# Mutating an antibody Fv against a bacterial v-SNARE domain protein

The starting design was an antibody Fv that sat on a largely helical surface of its target, a bacterial vesicle transport v-SNARE N-terminal domain-containing protein. All structures and binding effects described here were computed, and none should be taken as an experimental result.

Target: MRTSGFTGIPGDNAMSIRTIAKDLYRLRREVEQLEKEIRTVPVEKQEEVKTRLRKQRAELERVQRMLDGAKEKPAYRIPR

Starting design: VH: QVQLKESGPGILQPSQTLSLTCSFSGFSLSDIGTHLSWIRQPSGKGLEWLAHIDYLDKKDYNPSLKSRLKISKDTSNNQVFLKITSVDTADTATYYCVQIGSNYWGQGTSVTVSS VL: DIVLTQSPGSLAVSLGQRATISCRASESIPDTSGNALHWYQQKPGQPPKLLIYRASNRASGIPDRFSGSGSRTDFTLTINPVEADDVATYYCQQVGDDTITFGAGTKLEIK

Predicted starting complex, target first:
Amino acid sequence: MRTSGFTGIPGDNAMSIRTIAKDLYRLRREVEQLEKEIRTVPVEKQEEVKTRLRKQRAELERVQRMLDGAKEKPAYRIPR
Amino acid sequence: QVQLKESGPGILQPSQTLSLTCSFSGFSLSDIGTHLSWIRQPSGKGLEWLAHIDYLDKKDYNPSLKSRLKISKDTSNNQVFLKITSVDTADTATYYCVQIGSNYWGQGTSVTVSS
Amino acid sequence: DIVLTQSPGSLAVSLGQRATISCRASESIPDTSGNALHWYQQKPGQPPKLLIYRASNRASGIPDRFSGSGSRTDFTLTINPVEADDVATYYCQQVGDDTITFGAGTKLEIK
Repeated sequence: MRTSGFTGIPGDNAMSIRTIAKDLYRLRREVEQLEKEIRTVPVEKQEEVKTRLRKQRAELERVQRMLDGAKEKPAYRIPR
Repeated sequence: QVQLKESGPGILQPSQTLSLTCSFSGFSLSDIGTHLSWIRQPSGKGLEWLAHIDYLDKKDYNPSLKSRLKISKDTSNNQVFLKITSVDTADTATYYCVQIGSNYWGQGTSVTVSS
Repeated sequence: DIVLTQSPGSLAVSLGQRATISCRASESIPDTSGNALHWYQQKPGQPPKLLIYRASNRASGIPDRFSGSGSRTDFTLTINPVEADDVATYYCQQVGDDTITFGAGTKLEIK
């Protein structure tokens, strides 16, 4: 199979960024729902919701770091 | 054990700014998912939600009062504050600090705006 | 804003009988995790006390003679049997995305 001879195809990076951004949006909405859920239960039930919130916020932060890393791949990084 | 206690000026005159403090213990507003609300109740009348603040410093206000309300927190000292500007007699009420949906309410602080 | 209309405004019930309090919302309250209807009891000189959370769940320490039912726009608090200690004002509360609202209250008396 033949490729274009350009190893860093912009379309591949843009597709990866779109996929990560979609996951980030879903995770943000899930985190927001958990934060609102805490207000709907008494204190003795809140720890179960907080445990889920901790997990989802950790995943959100991981995916955010993935997006930040994908955006920081500059073409001119090599010094003269 | 969770405890909440409100404090305020007791008596104000119209046009002044009402400053309220909620001092709490048994949790921190740096803890994930924590939040507090201010609710008021005029004597012999119903309950009115005023404002909400959470661990991310996200703030929500009653839309009908939003232009006059400011909520803030001091996480290191376990305090939440509410300011209400330009008070009048309609602001006379008992003010509560509360975690909504829970069984943790403060005892309330009475505020009178005398004409 | 969702308006909660409680009815009746007051009622008098004989000891041992059933009391029924209605709360109607101006918009549907979805039964999603971020939205809820709660019921509170308030006695004079005290802060409100949570009775029922998320329409039908009793809070810790609440006797089973208190029950909640309903969904969407129509919600009911039932006290059966009514006891002397139940003299109080009862409020419904809606928790939504950005706002919180209360009903105007229902005063329960023993006749």

Binder residues are marked HC (heavy chain) or LC (light chain), and unmarked residues belong to the target. Numbering is sequential along each chain and follows no antibody scheme.

R39 and T40 lay at the center of the interface. HC H35, HC H52 and LC V95 packed around R39, while LC A36, LC H38 and LC R54 surrounded T40. HC I32 rested on L53, R54 and R57, and HC Y55 hydrogen-bonded to E35. LC D97 formed a salt bridge with K36, LC Y53 covered V41 and P42, and HC Y104 met V43.

## 1. HC I32M/S102L, LC H38R

This variant was predicted to be strongly deleterious. HC I32 had lain against L53, R54 and R57, HC S102 had grazed P42 and V43, and LC H38 had contacted T40. The longer side chains may have crowded these sites, but no reliable binding mode emerged to show which mattered.

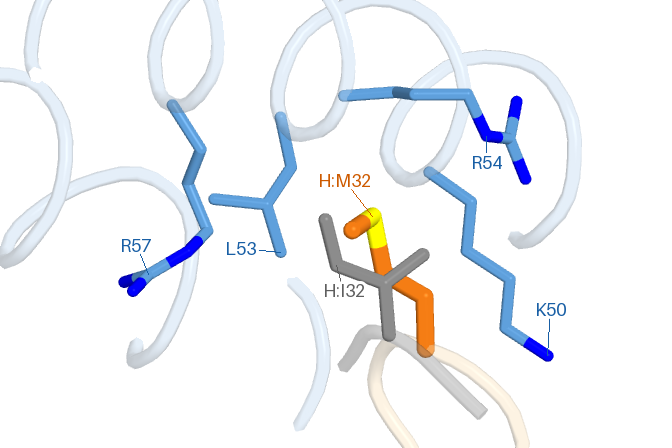
HC I32M beside K50, L53, R54 and R57, with the old side chain gray, the new one orange and target residues blue. Throughout, dashed lines are the polar contacts of just the one model drawn; the text counts only contacts that most of the models share.

## 2. HC I100T/Y104W, LC N35I

Predicted affinity was essentially unchanged. Tryptophan at HC 104 covered V43 as tyrosine had, consistent with either ring suiting that nonpolar side chain. Before and after mutation, HC 100 only brushed R39 and LC 35 only brushed T40. The starting design remained the baseline.

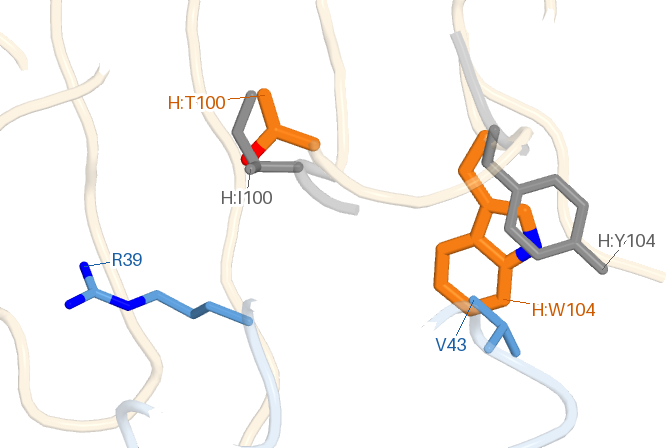
HC I100T/Y104W with R39 and V43.

## 3. HC I100T

On its own, HC I100T was predicted to boost binding, and it entered the baseline. Where isoleucine had scarcely reached R39, threonine packed against I38 and R39 and made a backbone hydrogen bond to Q46. HC N103 also gained contacts with P42 and the V43 backbone, and HC I32 reached K50. The smaller, more polar residue may have let CDR-H3 settle closer, a benefit apparently offset in variant 2 by one or both accompanying mutations.

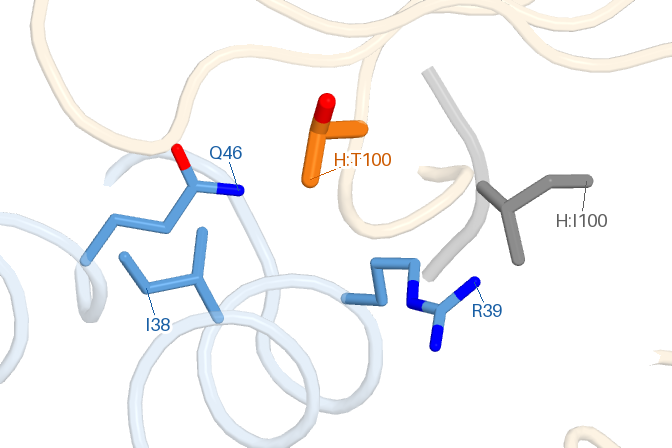
HC I100T with I38, R39 and Q46, the old binder superimposed on the new pose.

## 4. HC Y55L/T100R, LC S33D

The calculation strongly disfavored this combination and could not place it reliably on the target. Leucine lacked the hydroxyl with which HC Y55 could bond to E35. Arginine at HC 100 put a long, positive side chain where threonine had fitted against I38 and R39, so crowding or repulsion was plausible. LC S33D added a negative charge near E37.

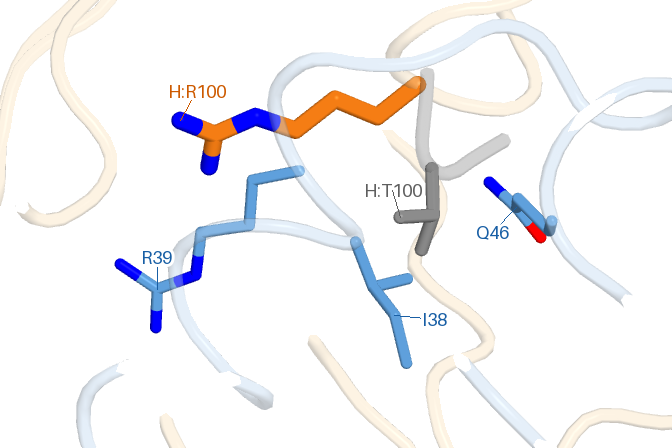
HC T100R with I38, R39 and Q46.

## 5. HC G33V, LC A36G/R54K

The predicted effect was strongly negative. With no dependable structure, the causes could only be inferred. Valine added bulk where HC G33 had skirted I38 and L53. Beside T40, the light chain gave up the methyl group of LC A36 and the guanidinium of LC R54, a residue that had supplied both packing and a hydrogen bond.

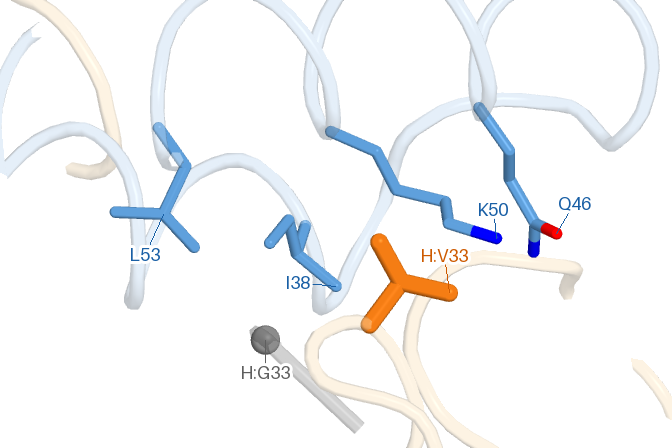
HC G33V with I38, Q46, K50 and L53.

## 6. HC Y104T, LC A36H/G96Q

Predicted affinity was far lower, and the binding mode was uncertain. Threonine was probably too short to replace HC Y104, which had covered V43 and hydrogen-bonded to E44. Histidine and glutamine may have overfilled the spaces that LC A36 and LC G96 had occupied beside T40 and R39.

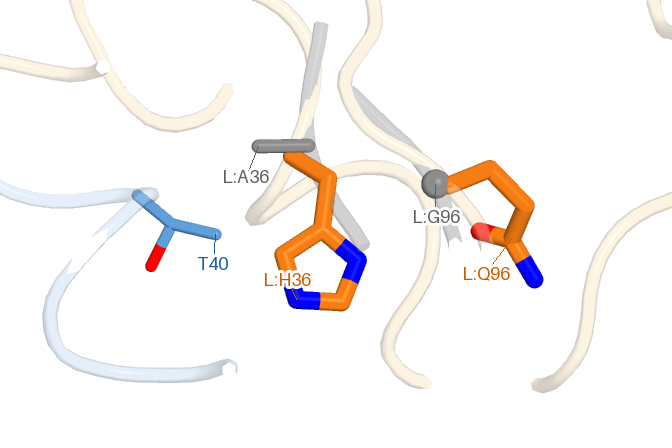
LC A36H/G96Q with T40, the variant superimposed on the earlier design's pose.

## 7. HC T100Q/N103M, LC H38S

These mutations were predicted to diminish binding. Glutamine at HC 100 made only glancing contacts and lost the bond to Q46. Methionine at HC 103 lay against E44 but lacked the amide that had bonded to E44 and the V43 backbone. Serine at LC 38 no longer held T40, so all three sites had given something up.

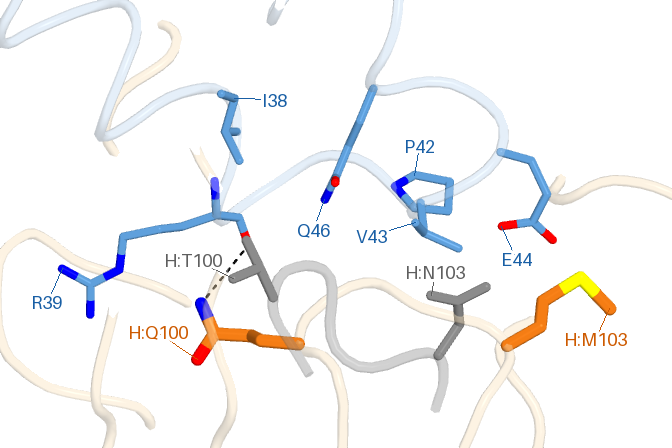
HC T100Q/N103M with I38, R39, P42, V43, E44 and Q46.

## 8. HC Y55N

This single mutation was predicted to be deleterious. Tyrosine had both packed against E35 and hydrogen-bonded to it, whereas asparagine made no lasting contact. HC I32 also lost its contact with R54 of the target, and LC S33 lost its backbone bond to T40. Polarity alone seemed insufficient here without the reach and surface of the ring.

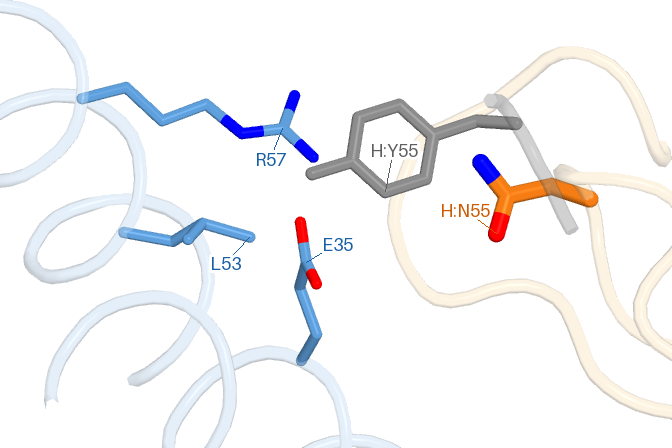
HC Y55N with E35, L53 and R57.

## 9. HC H35G/L36I, LC G34V

The calculation favored this variant, and all three mutations were carried forward. Valine at LC 34 packed against Q33, K36 and E37, where glycine had offered almost no surface. HC H35G removed a contact with R39, but HC D60 gained a salt bridge to that arginine, perhaps because losing the ring made room. HC 36 had no stable target contact in either form. The individual contributions could not be separated.

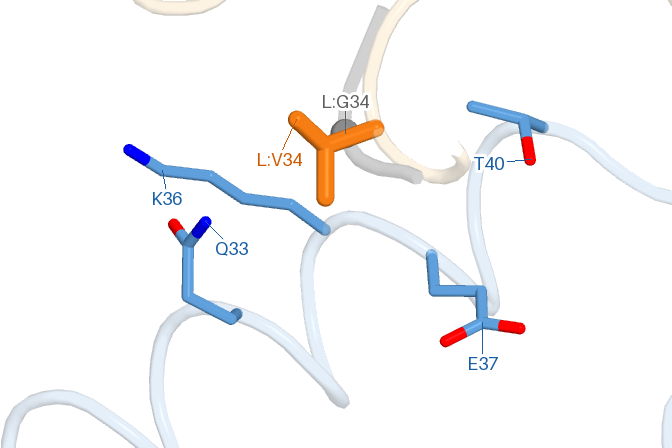
LC G34V with Q33, K36, E37 and T40.

## 10. HC D54Y/Y104G, LC S33E

The predicted effect was negative. HC D54Y looked locally helpful, replacing a negative charge near E35 with a ring that touched E35 and hydrogen-bonded to R39. LC S33E preserved the contacts with E37 and T40. Glycine at HC 104, however, lost the hold on V43 and E44, making it the likeliest cause, although it was not tested alone.

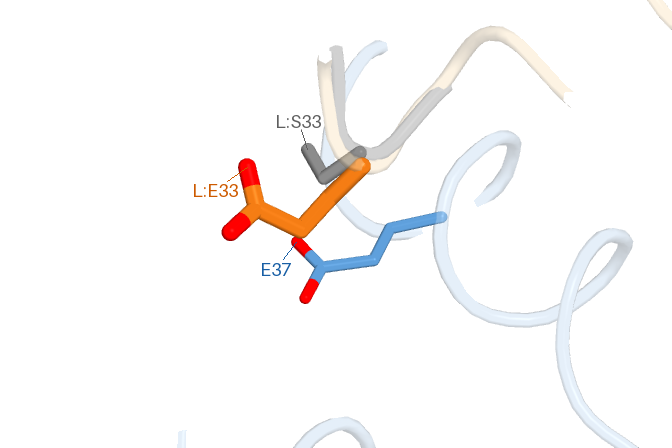
LC S33E with E37.

## 11. LC S33D

LC S33D was predicted to be neutral, and the baseline stayed as it was. Aspartate kept serine's packing against E37 and its backbone hydrogen bond to T40, while bringing a like charge near E37. The position may have tolerated this because its hydrogen bond did not depend on the side chain.

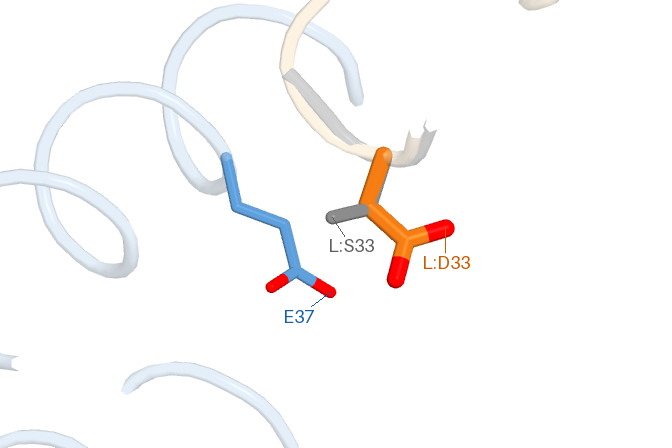
LC S33D with E37.

## 12. HC L56D/T100I/G101P

This set was predicted to diminish binding sharply. Aspartate at HC 56 traded leucine's packing on R57 for a salt bridge, but sat close to the similarly charged E35. Restoring isoleucine at HC 100 kept the R39 contact without the I38 packing or Q46 bond. Although proline at HC 101 pressed against I38 and Q46, HC Q99 lost V43 and HC N103 lost P42 and the V43 backbone, suggesting that CDR-H3 had shifted.

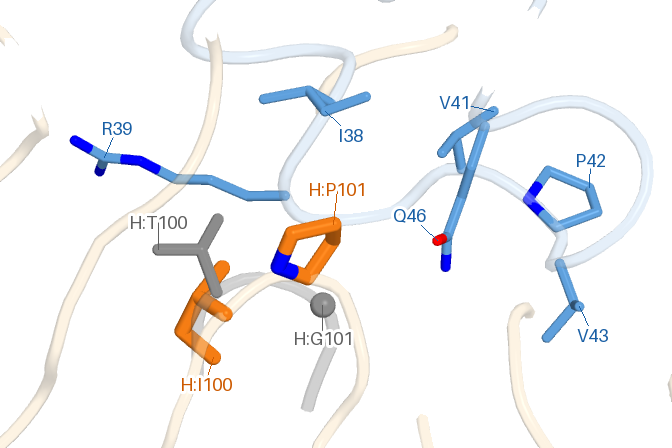
HC T100I/G101P with I38, R39, V41, P42, V43 and Q46.

## 13. HC Y55R/N103L, LC H38F

Predicted affinity fell far below the baseline, and no trustworthy complex was obtained. Arginine at HC 55 might have paired with E35, but it sacrificed the ring that had packed there. Leucine could not reproduce the hydrogen bonds from HC N103 to V43 and E44, and phenylalanine at LC 38 set a larger, nonpolar ring beside T40.

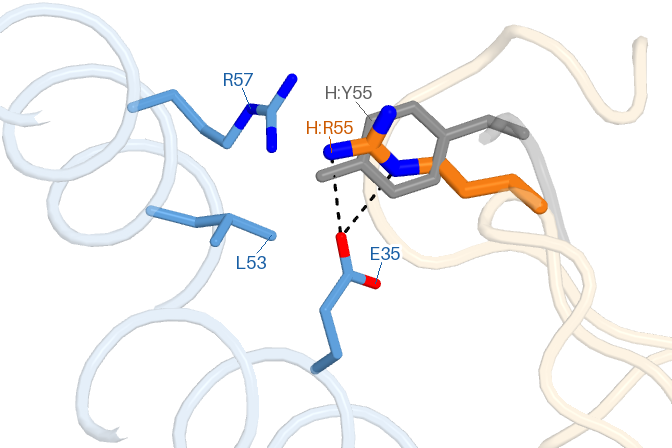
HC Y55R with E35, L53 and R57.

## 14. HC L56Y, LC S33D/V95I

This variant was predicted to be beneficial and became the baseline. Tyrosine at HC 56 retained leucine's packing against R57 and added a hydrogen bond to it. Its neighbor HC Y55 gained a bond to R57 and contact with L53. LC D33 behaved as in the neutral variant 11, and LC I95 only skimmed R39 and T40. The contacts therefore pointed toward HC L56Y, though no variant isolated it.

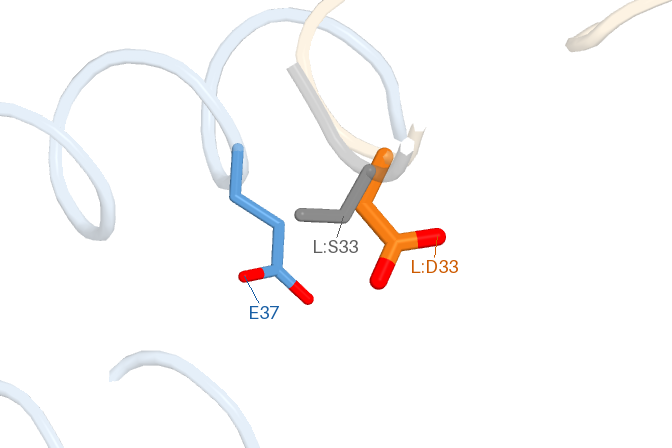
LC S33D beside E37.

## 15. HC Y56F/G101P, LC D33H

The calculation heavily disfavored these mutations. Phenylalanine at HC 56 stayed on R57 but had no hydroxyl to bond with it. Histidine at LC 33 removed the like charge near E37 and kept the other contacts. Proline at HC 101 again met I38 and Q46, while HC T100 lost R39 and Q46 and HC Q99 lost V43. As in variant 12, replacing a flexible glycine with proline may have distorted the loop.

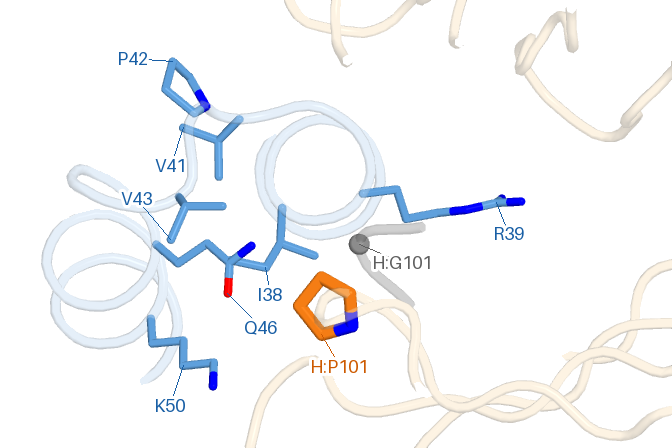
HC G101P with I38, R39, V41, P42, V43, Q46 and K50.

## 16. HC Y56W/G101T, LC R54Y

The predicted effect was large and negative, with no well-defined placement on the target. Tryptophan changed the size and bonding geometry of the group facing R57, and tyrosine replaced the LC arginine that had held T40 and V41. Threonine at HC 101 added a branched side chain where glycine had lain near I38, V43 and Q46, possibly leaving too little room.

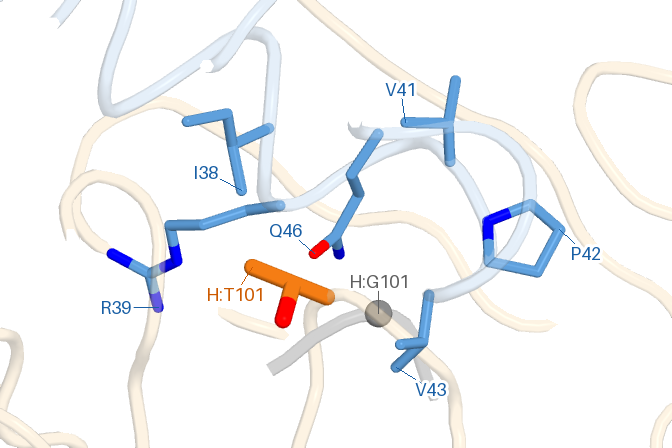
HC G101T with I38, R39, V41, P42, V43 and Q46, the variant superimposed on the earlier design's pose.

## Final design and the target's preferences

The best design was variant 14, which carried HC H35G/L36I/L56Y/I100T and LC S33D/G34V/V95I. Its predicted affinity was far higher than that of the starting design, and its interface was modelled with confidence.

Final design: VH: QVQLKESGPGILQPSQTLSLTCSFSGFSLSDIGTGISWIRQPSGKGLEWLAHIDYYDKKDYNPSLKSRLKISKDTSNNQVFLKITSVDTADTATYYCVQTGSNYWGQGTSVTVSS VL: DIVLTQSPGSLAVSLGQRATISCRASESIPDTDVNALHWYQQKPGQPPKLLIYRASNRASGIPDRFSGSGSRTDFTLTINPVEADDVATYYCQQIGDDTITFGAGTKLEIK

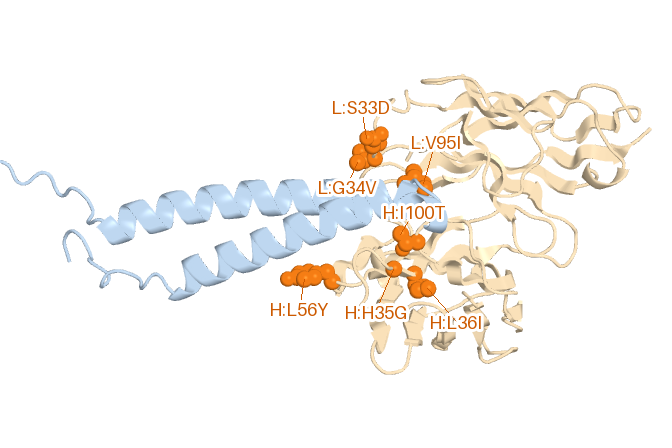
The final complex, with the target pale blue, the binder pale orange and side chains that differ from the start as orange spheres.

The predictions favored a close-fitting CDR-H3 along the stretch from I38 to Q46. Threonine at HC 100 had the most direct support, while combined mutations suggested keeping glycine at HC 101, a hydrogen-bonding amide at HC 103 and an aromatic ring at HC 104. In CDR-H2, tyrosines at HC 55 and HC 56 supplied packing and hydrogen bonds across E35 and R57, and an acid at HC 60 paired with R39. Branched nonpolar residues at HC 32 and LC 34 covered helical surface, and LC D97 paired with K36. T40 was held by a small residue at LC 36, histidine at LC 38 and arginine at LC 54.

The calculations disfavored variants that enlarged or stiffened HC 100 and HC 101, removed the rings at HC 55 or HC 104, or replaced those three LC residues around T40, although most of that evidence came from several mutations made together.